# Substitutions in a nanobody against an N-acetyltransferase

The surface this nanobody covered on its target, an N-acetyltransferase, was a patch of neighboring loops, where exposed backbone lay among small, aliphatic and polar side chains.

Target sequence: MSKQKGTLLCSHASWESMDELAGRKIELPCGAIAWWPCHVATQTIGVGTVIGALAHIGRDVVIGDNCRIQGTAYIADKTQIGSEVFIGPGAVITNDRHPPSNGRWSPIMVADKAIIGANATLVAGIRIGEGSVVAAGAVVTKDVPPNEVWGGNPAKFLMGKSAKKQSSTFYRSV

Starting nanobody: DVQLVESGGGLVQPGGSLRLSCAASESISKFYLMAWYRQGPGEQRELVAVITNDGTTIYADSVKGRFTISRDNAKNMVYLLMSNLRPEDTAVYYCNRYYSSPWGQGTQVTVSS

Co-folded model of the target and the binder:
């Protein structure tokens, strides 16, 4: 009794419930993993993809293989996400540029190997190119070409990712 | 990695039907998602349909109710049955394991009167 008097606020509350607060792994039929609690309203999720707790995955979303969808990310209905994509925590992927659109949405496409930084916002109707990086906190209002890094609000080109680019002068002009 | 060869395209009148085929160089049973895409003149490649290994499908709004995707894992084939074709369906059609490089050459579908 007395050994709990300094911390006991409610006798039926205990630290034994800490494991429940750490989330619960749910294996989806496709072999992807979702960490409960979360909202997953689509079955079209590829093998090896992991969805973090508190993520929201909308209806008719398609996610490829081996993606990492971090907790608290919001992925709007009809979003198309390729394979090997990283979606940072708190990122918001939208589908309605001028709400309410009464179902005339402009879904976003995020191509393979793209990295979407924490708390980034993707404005409806854009395409995020293969291997591109959207910096944390960016607000992306235009398409991001493949293998480029974009950041800021509104997001702008910051740098390229590949030494394989054929025009180094164009690459350096930014 | 996987080589994909699309076939079955051609010239068809509005309201007509075509069946596209996609032959894969290795077992597609390893890929939970398979898809058809299209690219019209001057347009970006867009998703048309997706199918999972267990038969769940998603269609672009523009083709829903007219197109049917299917797969035969034993034959390493993916199909797209296109019905009630419209001029706006004119495009090069590609199959893939969902937005994965490399892409095949595609098959041309032309819908004109």
């Amino acid at each position: 009794m007395s050994k709990q008097k300094g911390t006991l606020l409610c006798s039926h509350a205990s630290w034994e419930s800490m494991d429940e607060l750490a989330g619960r792994k749910i294996e989806l039929p496709c072999g992807a993993i979702a960490w409960w609690p979360c909202h997953v309203a689509t079955q079209t999720i590829g093998v090896g993809t992991v969805i973090g707790a508190l993520a929201h995955i909308g209806r008719d979303v398609v996610i490829g293989d081996n993606c990492r969808i971090q907790g608290t990310a919001y992925i709007a209905d009809k979003t198309q996400i390729g394979s090997e994509v990283f979606i940072g925590p708190g990122a918001v992927i939208t589908n309605d540029r001028h709400p309410p659109s009464n179902g005339r949405w402009s879904p976003i496409m995020v191509a393979d190997k793209a990295i979407i930084g924490a708390n980034a916002t993707l404005v409806a109707g854009i395409r995020i190119g293969e291997g591109s990086v959207v910096a944390a906190g960016a607000v992306v209002t235009k398409d991001v070409p493949p293998n480029e890094v974009w950041g800021g609000n509104p997001a702008k080109f910051l740098m390229g990712k590949s030494a394989k680019k054929q025009s180094s002068t164009f690459y350096r002009s930014v | 990695d996987v080589q994909l060869v699309e076939s079955g395209g051609g010239l068809v009148q509005p309201g007509g039907s075509l069946r596209l085929s996609c032959a894969a160089s290795e077992s597609i049973s390893k890929f939970y998602l398979m898809a058809w895409y299209r690219q019209g003149p001057g347009e970006q490649r867009e998703l048309v349909a997706v199918i999972t290994n267990d038969g769940t499908t998603i269609y672009a709004d523009s083709v829903k109710g007219r197109f049917t995707i299917s797969r035969d894992n034993a034959k390493n084939m993916v199909y797209l049955l296109m019905s009630n074709l419209r001029p706006e369906d004119t495009a090069v059609y590609y199959c893939n394991r969902y937005y994965s490089s490399p892409w095949g050459q595609g098959t041309q579908v032309t819908v004109s009167s």

All structures and binding outcomes here were computed, not measured. Each step modified the parent, meaning the best design so far. Substitutions always refer to the binder, which is numbered sequentially rather than by an antibody scheme.

## Step 1: S101A

Ser101 in CDR3 only grazed the target's Asp112 and Glu130. Here S101A kept predicted binding about steady, and the parent was retained. Alanine made no lasting contact, suggesting that the hydroxyl had contributed little.

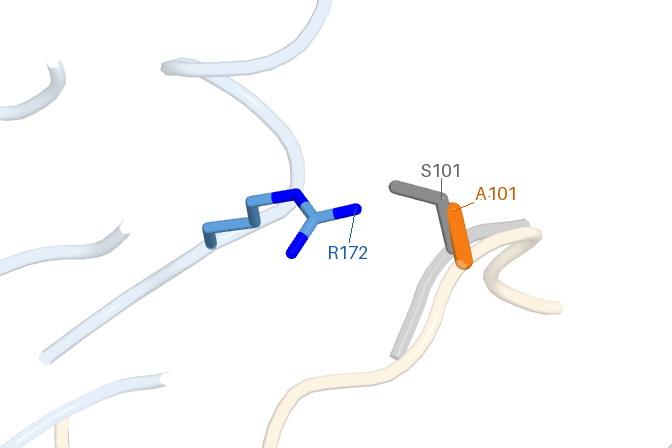
S101A near target Arg172, with the old binder overlaid on the new pose, the old side chain gray, the new one orange and target residues blue. These views use one predicted model apiece and draw its polar contacts as dashes; the text counts only contacts that most of the models share.

## Step 2: Y99M

Tyr99 in CDR3 rested against the target's Gly82 and Met109. Benchmarked against the parent, Y99M ranked higher for predicted binding and was carried forward. Methionine kept both contacts and added Gln80, perhaps because a flexible chain followed the surface better than a rigid ring.

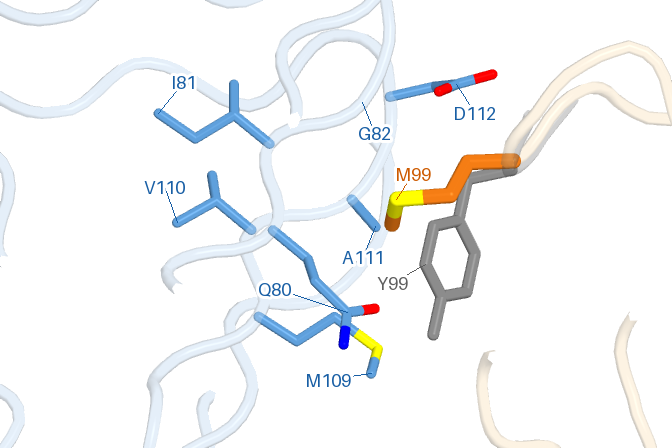
Y99M with target Gln80, Gly82 and Met109.

## Step 3: Y98D

Tyr98 in CDR3 hydrogen-bonded to the target backbone at Val62 and Ile81 and lay against Val62, Ile63, Gly64 and Ile81. Given Y98D, the variant was expected to fall far short of the parent in binding. No reliable pose emerged. A short carboxylate probably could replace neither the ring's packing nor the hydroxyl's reach.

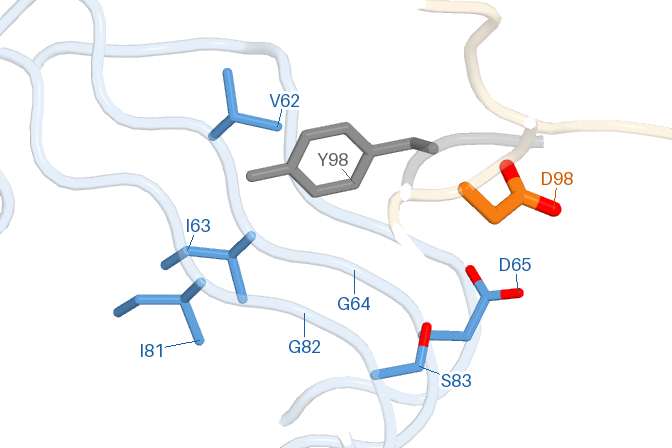
Y98D with target Val62, Gly64 and Ile81.

## Step 4: Y32I

Tyr32 in CDR1 leaned on the target's Cys30. Here Y32I sharply lowered predicted binding. The variant could not be placed with confidence, so no contacts were available to explain the loss.

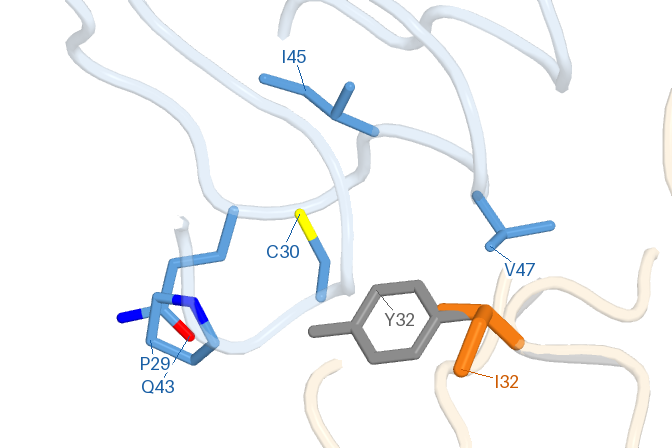
Y32I with target Pro29, Cys30 and Val47.

## Step 5: T52Y

Thr52 in CDR2 sat against the target's Thr44. Compared with the parent, T52Y ranked far lower for predicted binding. Its placement was uncertain, but a ring may have been too large for this spot.

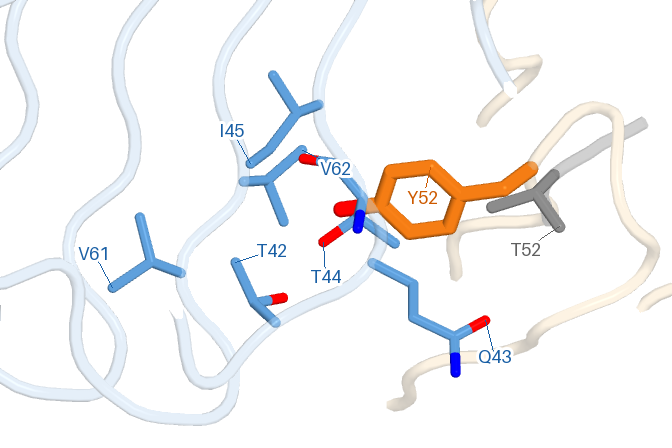
T52Y with target Gln43, Thr44 and Ile45, the variant overlaid on the earlier design's pose.

## Step 6: Y32S

The parent still had Tyr32 against the target's Cys30. Given Y32S, the variant was expected to surpass it in binding and became the new parent.

Serine nestled against Gly46 and Val47 and hydrogen-bonded to the Val47 backbone and to Asp65. Elsewhere, binder Ile58 gained contact with Val62, while binder Leu33, Gln44 and Thr56 lost contacts with Thr44, Arg127 and Gln43, respectively. A small hydroxyl side chain apparently reached polar partners that tyrosine was too long to use and isoleucine could not bond with.

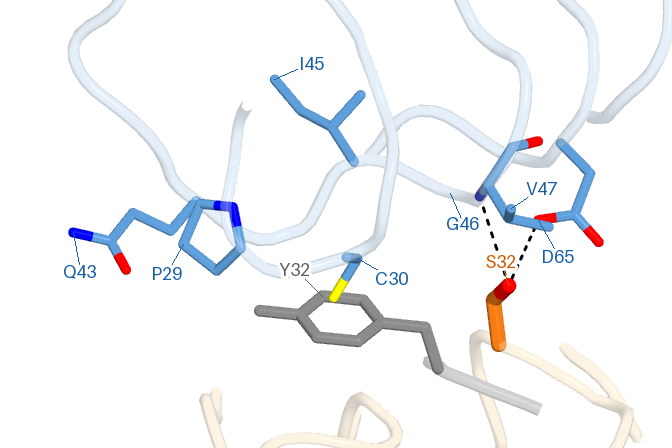
Y32S with target Gly46, Val47 and Asp65.

## Step 7: I58L

Ile58 in CDR2 touched the target's Thr44, Asp60 and Val62. Here I58L raised predicted binding and was kept. Leucine touched the same residues, so its contacts did not explain the gain. The loss of a like-charge approach between binder Lys64 and target Lys78 may have helped.

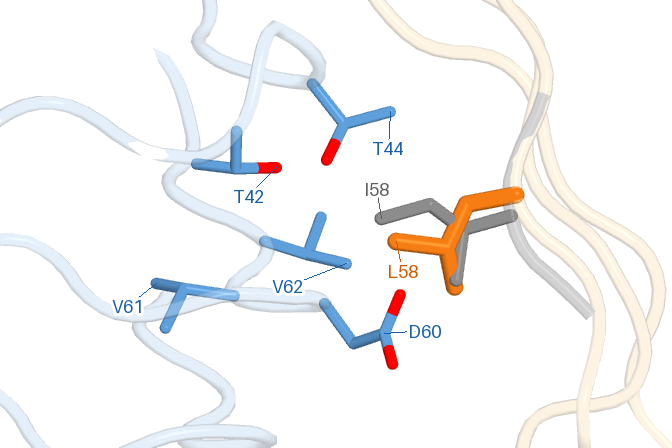
I58L with target Thr44, Asp60 and Val62.

## Step 8: T52Y

In the updated parent, Thr52 still met the target's Thr44. Against this parent, T52Y ranked far lower for predicted binding. Tyrosine now lay against Cys30 and Ile45 instead of Thr44, consistent with a ring too bulky for threonine's place.

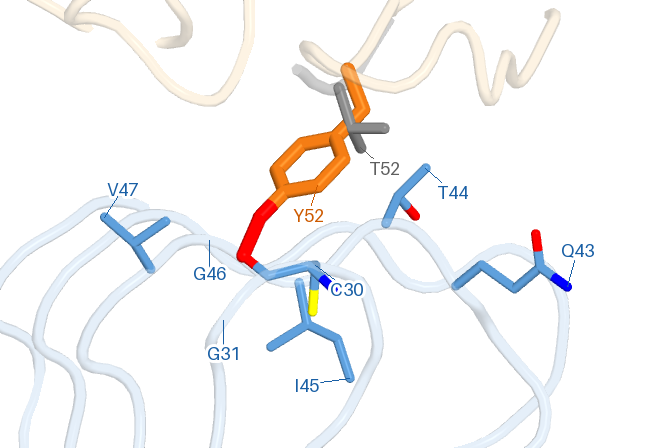
T52Y with target Cys30, Thr44 and Ile45.

## Step 9: Y98D

Tyr98 still bonded to the target backbone at Val62 and Ile81 and covered Gly64. Given Y98D, binding was expected to fall far below the parent's. Aspartate hydrogen-bonded to Ser83 but lost tyrosine's contacts and came near the negatively charged Asp112. Repulsion probably compounded the loss of an anchor.

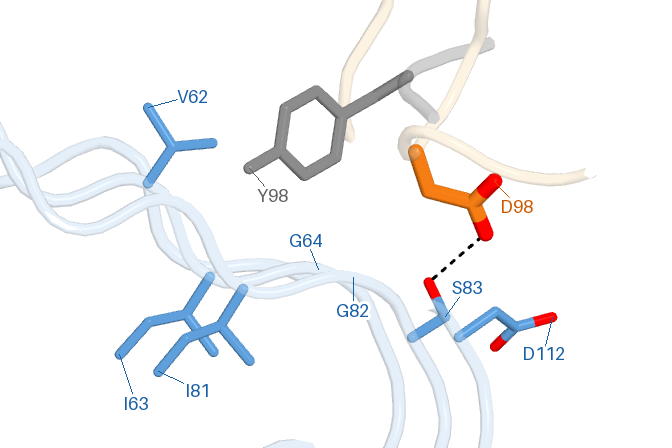
Y98D with target Val62, Ile81, Ser83 and Asp112.

## Step 10: L33F + Y98R

Leu33 in CDR1 lightly brushed the target's Gly46 and Val62 through Gly64, while Tyr98 held its backbone hydrogen bonds. Here L33F + Y98R lowered predicted binding.

Phenylalanine settled against Val62, Ile63 and Gly64, but arginine gave up tyrosine's contacts and approached the positively charged Lys113. Losing tyrosine was a plausible cause, though the paired substitutions could not be judged separately.

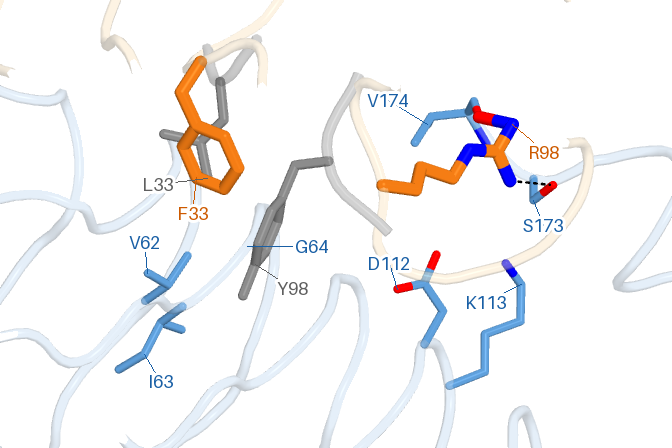
L33F + Y98R with target Val62, Ile63, Gly64 and Lys113.

## Step 11: T56S + L58T

In CDR2, Thr56 touched the target's Gln43, and Leu58 touched Thr44, Asp60 and Val62. Benchmarked against the parent, T56S + L58T ranked higher for predicted binding, and both were carried forward.

The packing was preserved, while Ser56 added a hydrogen bond to Gln43 and Thr58 added one to Thr44. Binder Asp54 reached Pro29, and binder Lys64 formed a salt bridge with Asp60, although it again neared Lys78. Small hydroxyl side chains seemed to suit this polar stretch, but neither substitution could be credited alone.

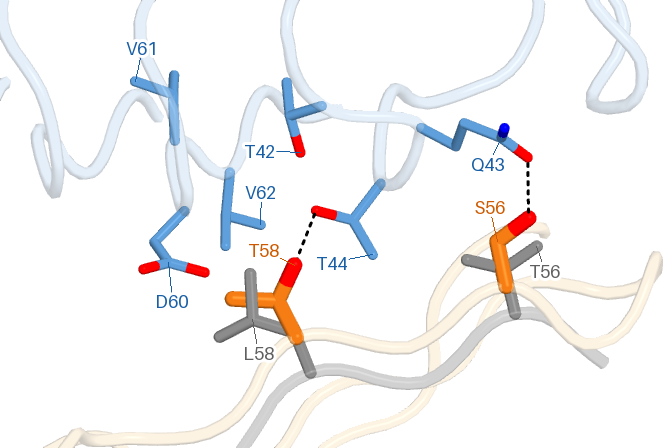
T56S + L58T with target Gln43, Thr44, Asp60 and Val62.

## Step 12: D54H

Asp54 in CDR2 rested on the target's Pro29. Given D54H, the variant was expected to roughly equal the parent in binding and was not adopted. Histidine touched Cys30 as well as Pro29, suggesting that extra contact here counted for little.

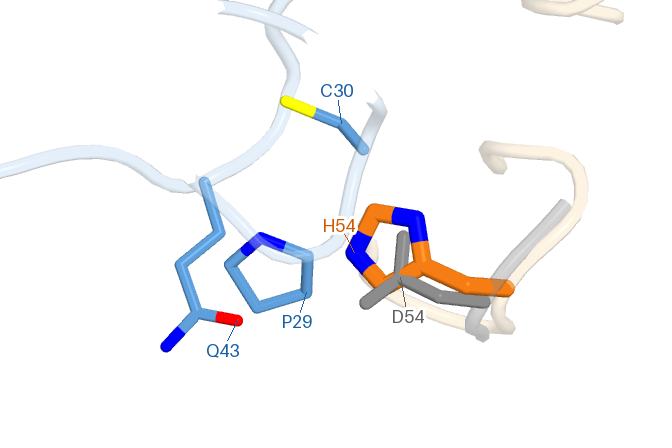
D54H with target Pro29, Cys30 and Gln43.

## Step 13: V50L

Val50 in CDR2 fitted against the target's Thr44 and Val62. Here V50L greatly lowered predicted binding. Leucine kept both partners, but the pose shifted: binder Thr52 left Thr44, Asp54 left Pro29, and Ser56 lost its hydrogen bond to Gln43. The longer side chain probably levered CDR2 away, and new framework contacts with target Arg127 did not compensate.

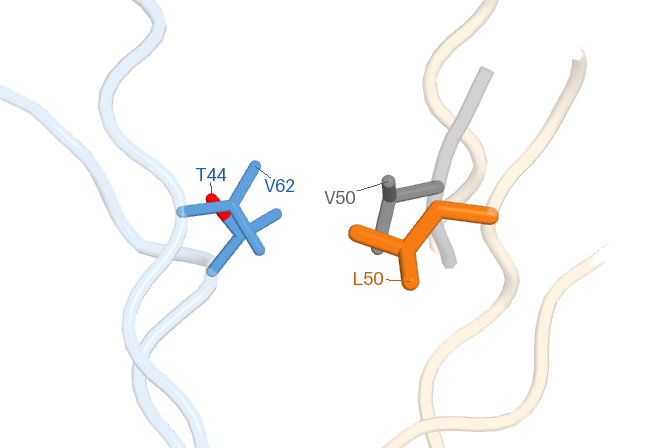
V50L with target Thr44 and Val62.

## Step 14: T58Y + Y98W

Thr58 hydrogen-bonded to the target's Thr44 and touched Asp60 and Val62, while Tyr98 bonded to the backbone of Val62 and Ile81. Compared with the parent, T58Y + Y98W ranked far lower for predicted binding.

Tyr58 lost Thr44, and binder Lys64 lost its salt bridge to Asp60. Trp98 touched Val62 and Gln80 and kept the bond to Ile81, but not that to Val62. Either enlargement, or both, could have been responsible.

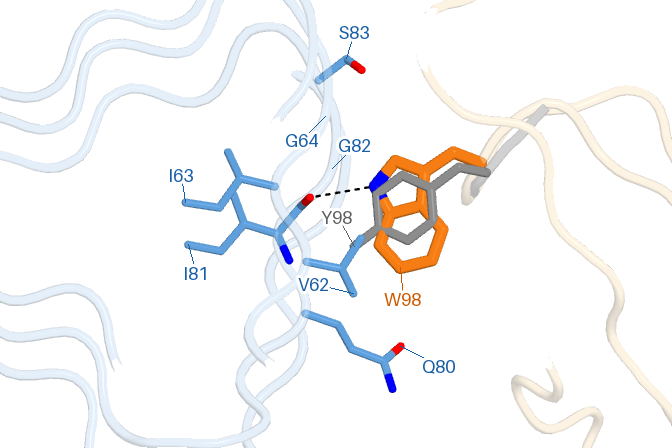
Y98W with target Val62, Gln80 and Ile81.

## Step 15: L33V

Leu33 lay against the target's Gly46. Given L33V, the variant was expected to bind less well than the parent. Valine only skimmed Gly46, Val62, Ile63 and Asp65, and was probably too short to fill the space.

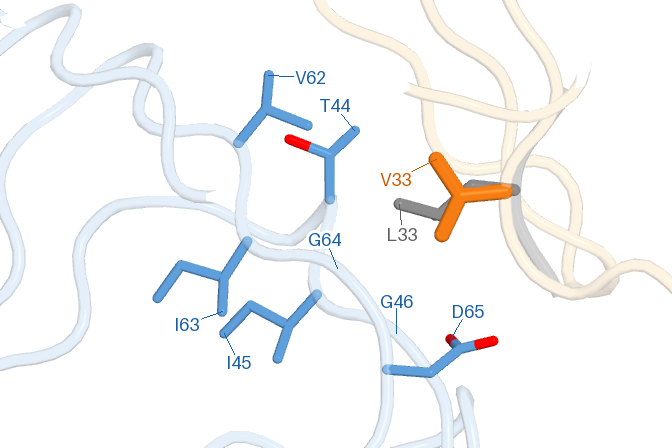
L33V with target Gly46, Val62, Ile63 and Asp65.

## What this target wants from a binder

The best design came from step 11 and differed from the start by Y32S + T56S + I58T + Y99M. Its interface was modelled with confidence, and its predicted binding was far better than the starting design's.

Final nanobody: DVQLVESGGGLVQPGGSLRLSCAASESISKFSLMAWYRQGPGEQRELVAVITNDGSTTYADSVKGRFTISRDNAKNMVYLLMSNLRPEDTAVYYCNRYMSSPWGQGTQVTVSS

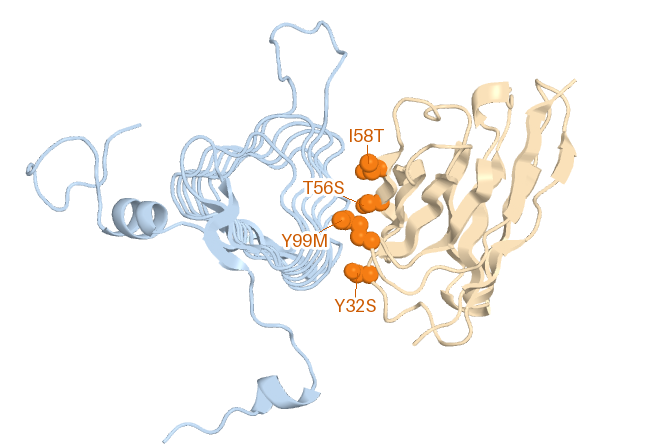
The final complex, with the target pale blue, the binder pale orange and side chains that differ from the start as orange spheres.

The predictions favored Tyr98 as an anchor, its ring against the target's Val62, Gly64 and Ile81 and its hydroxyl within reach of the backbone. Beside it they preferred a flexible, nonpolar Met99 over Gly82, Met109 and Ala111. They also favored small hydroxyl side chains: Ser32 for the target's Val47 and Asp65, and the Ser56 and Thr58 pair for Gln43 and Thr44. Compact Val50 and Thr52 suited the surface at Thr44, and Leu33 supplied the reach to Gly46. Binder positions 54 and 101 tolerated the substitutions tried.

The predictions argued against extra bulk at binder positions 50 and 52, isoleucine at 32 and a shorter side chain at 33. Every variant lacking Tyr98 ranked lower, although only aspartate was tested alone, and charges of either sign at that position ended up near a like charge on the target.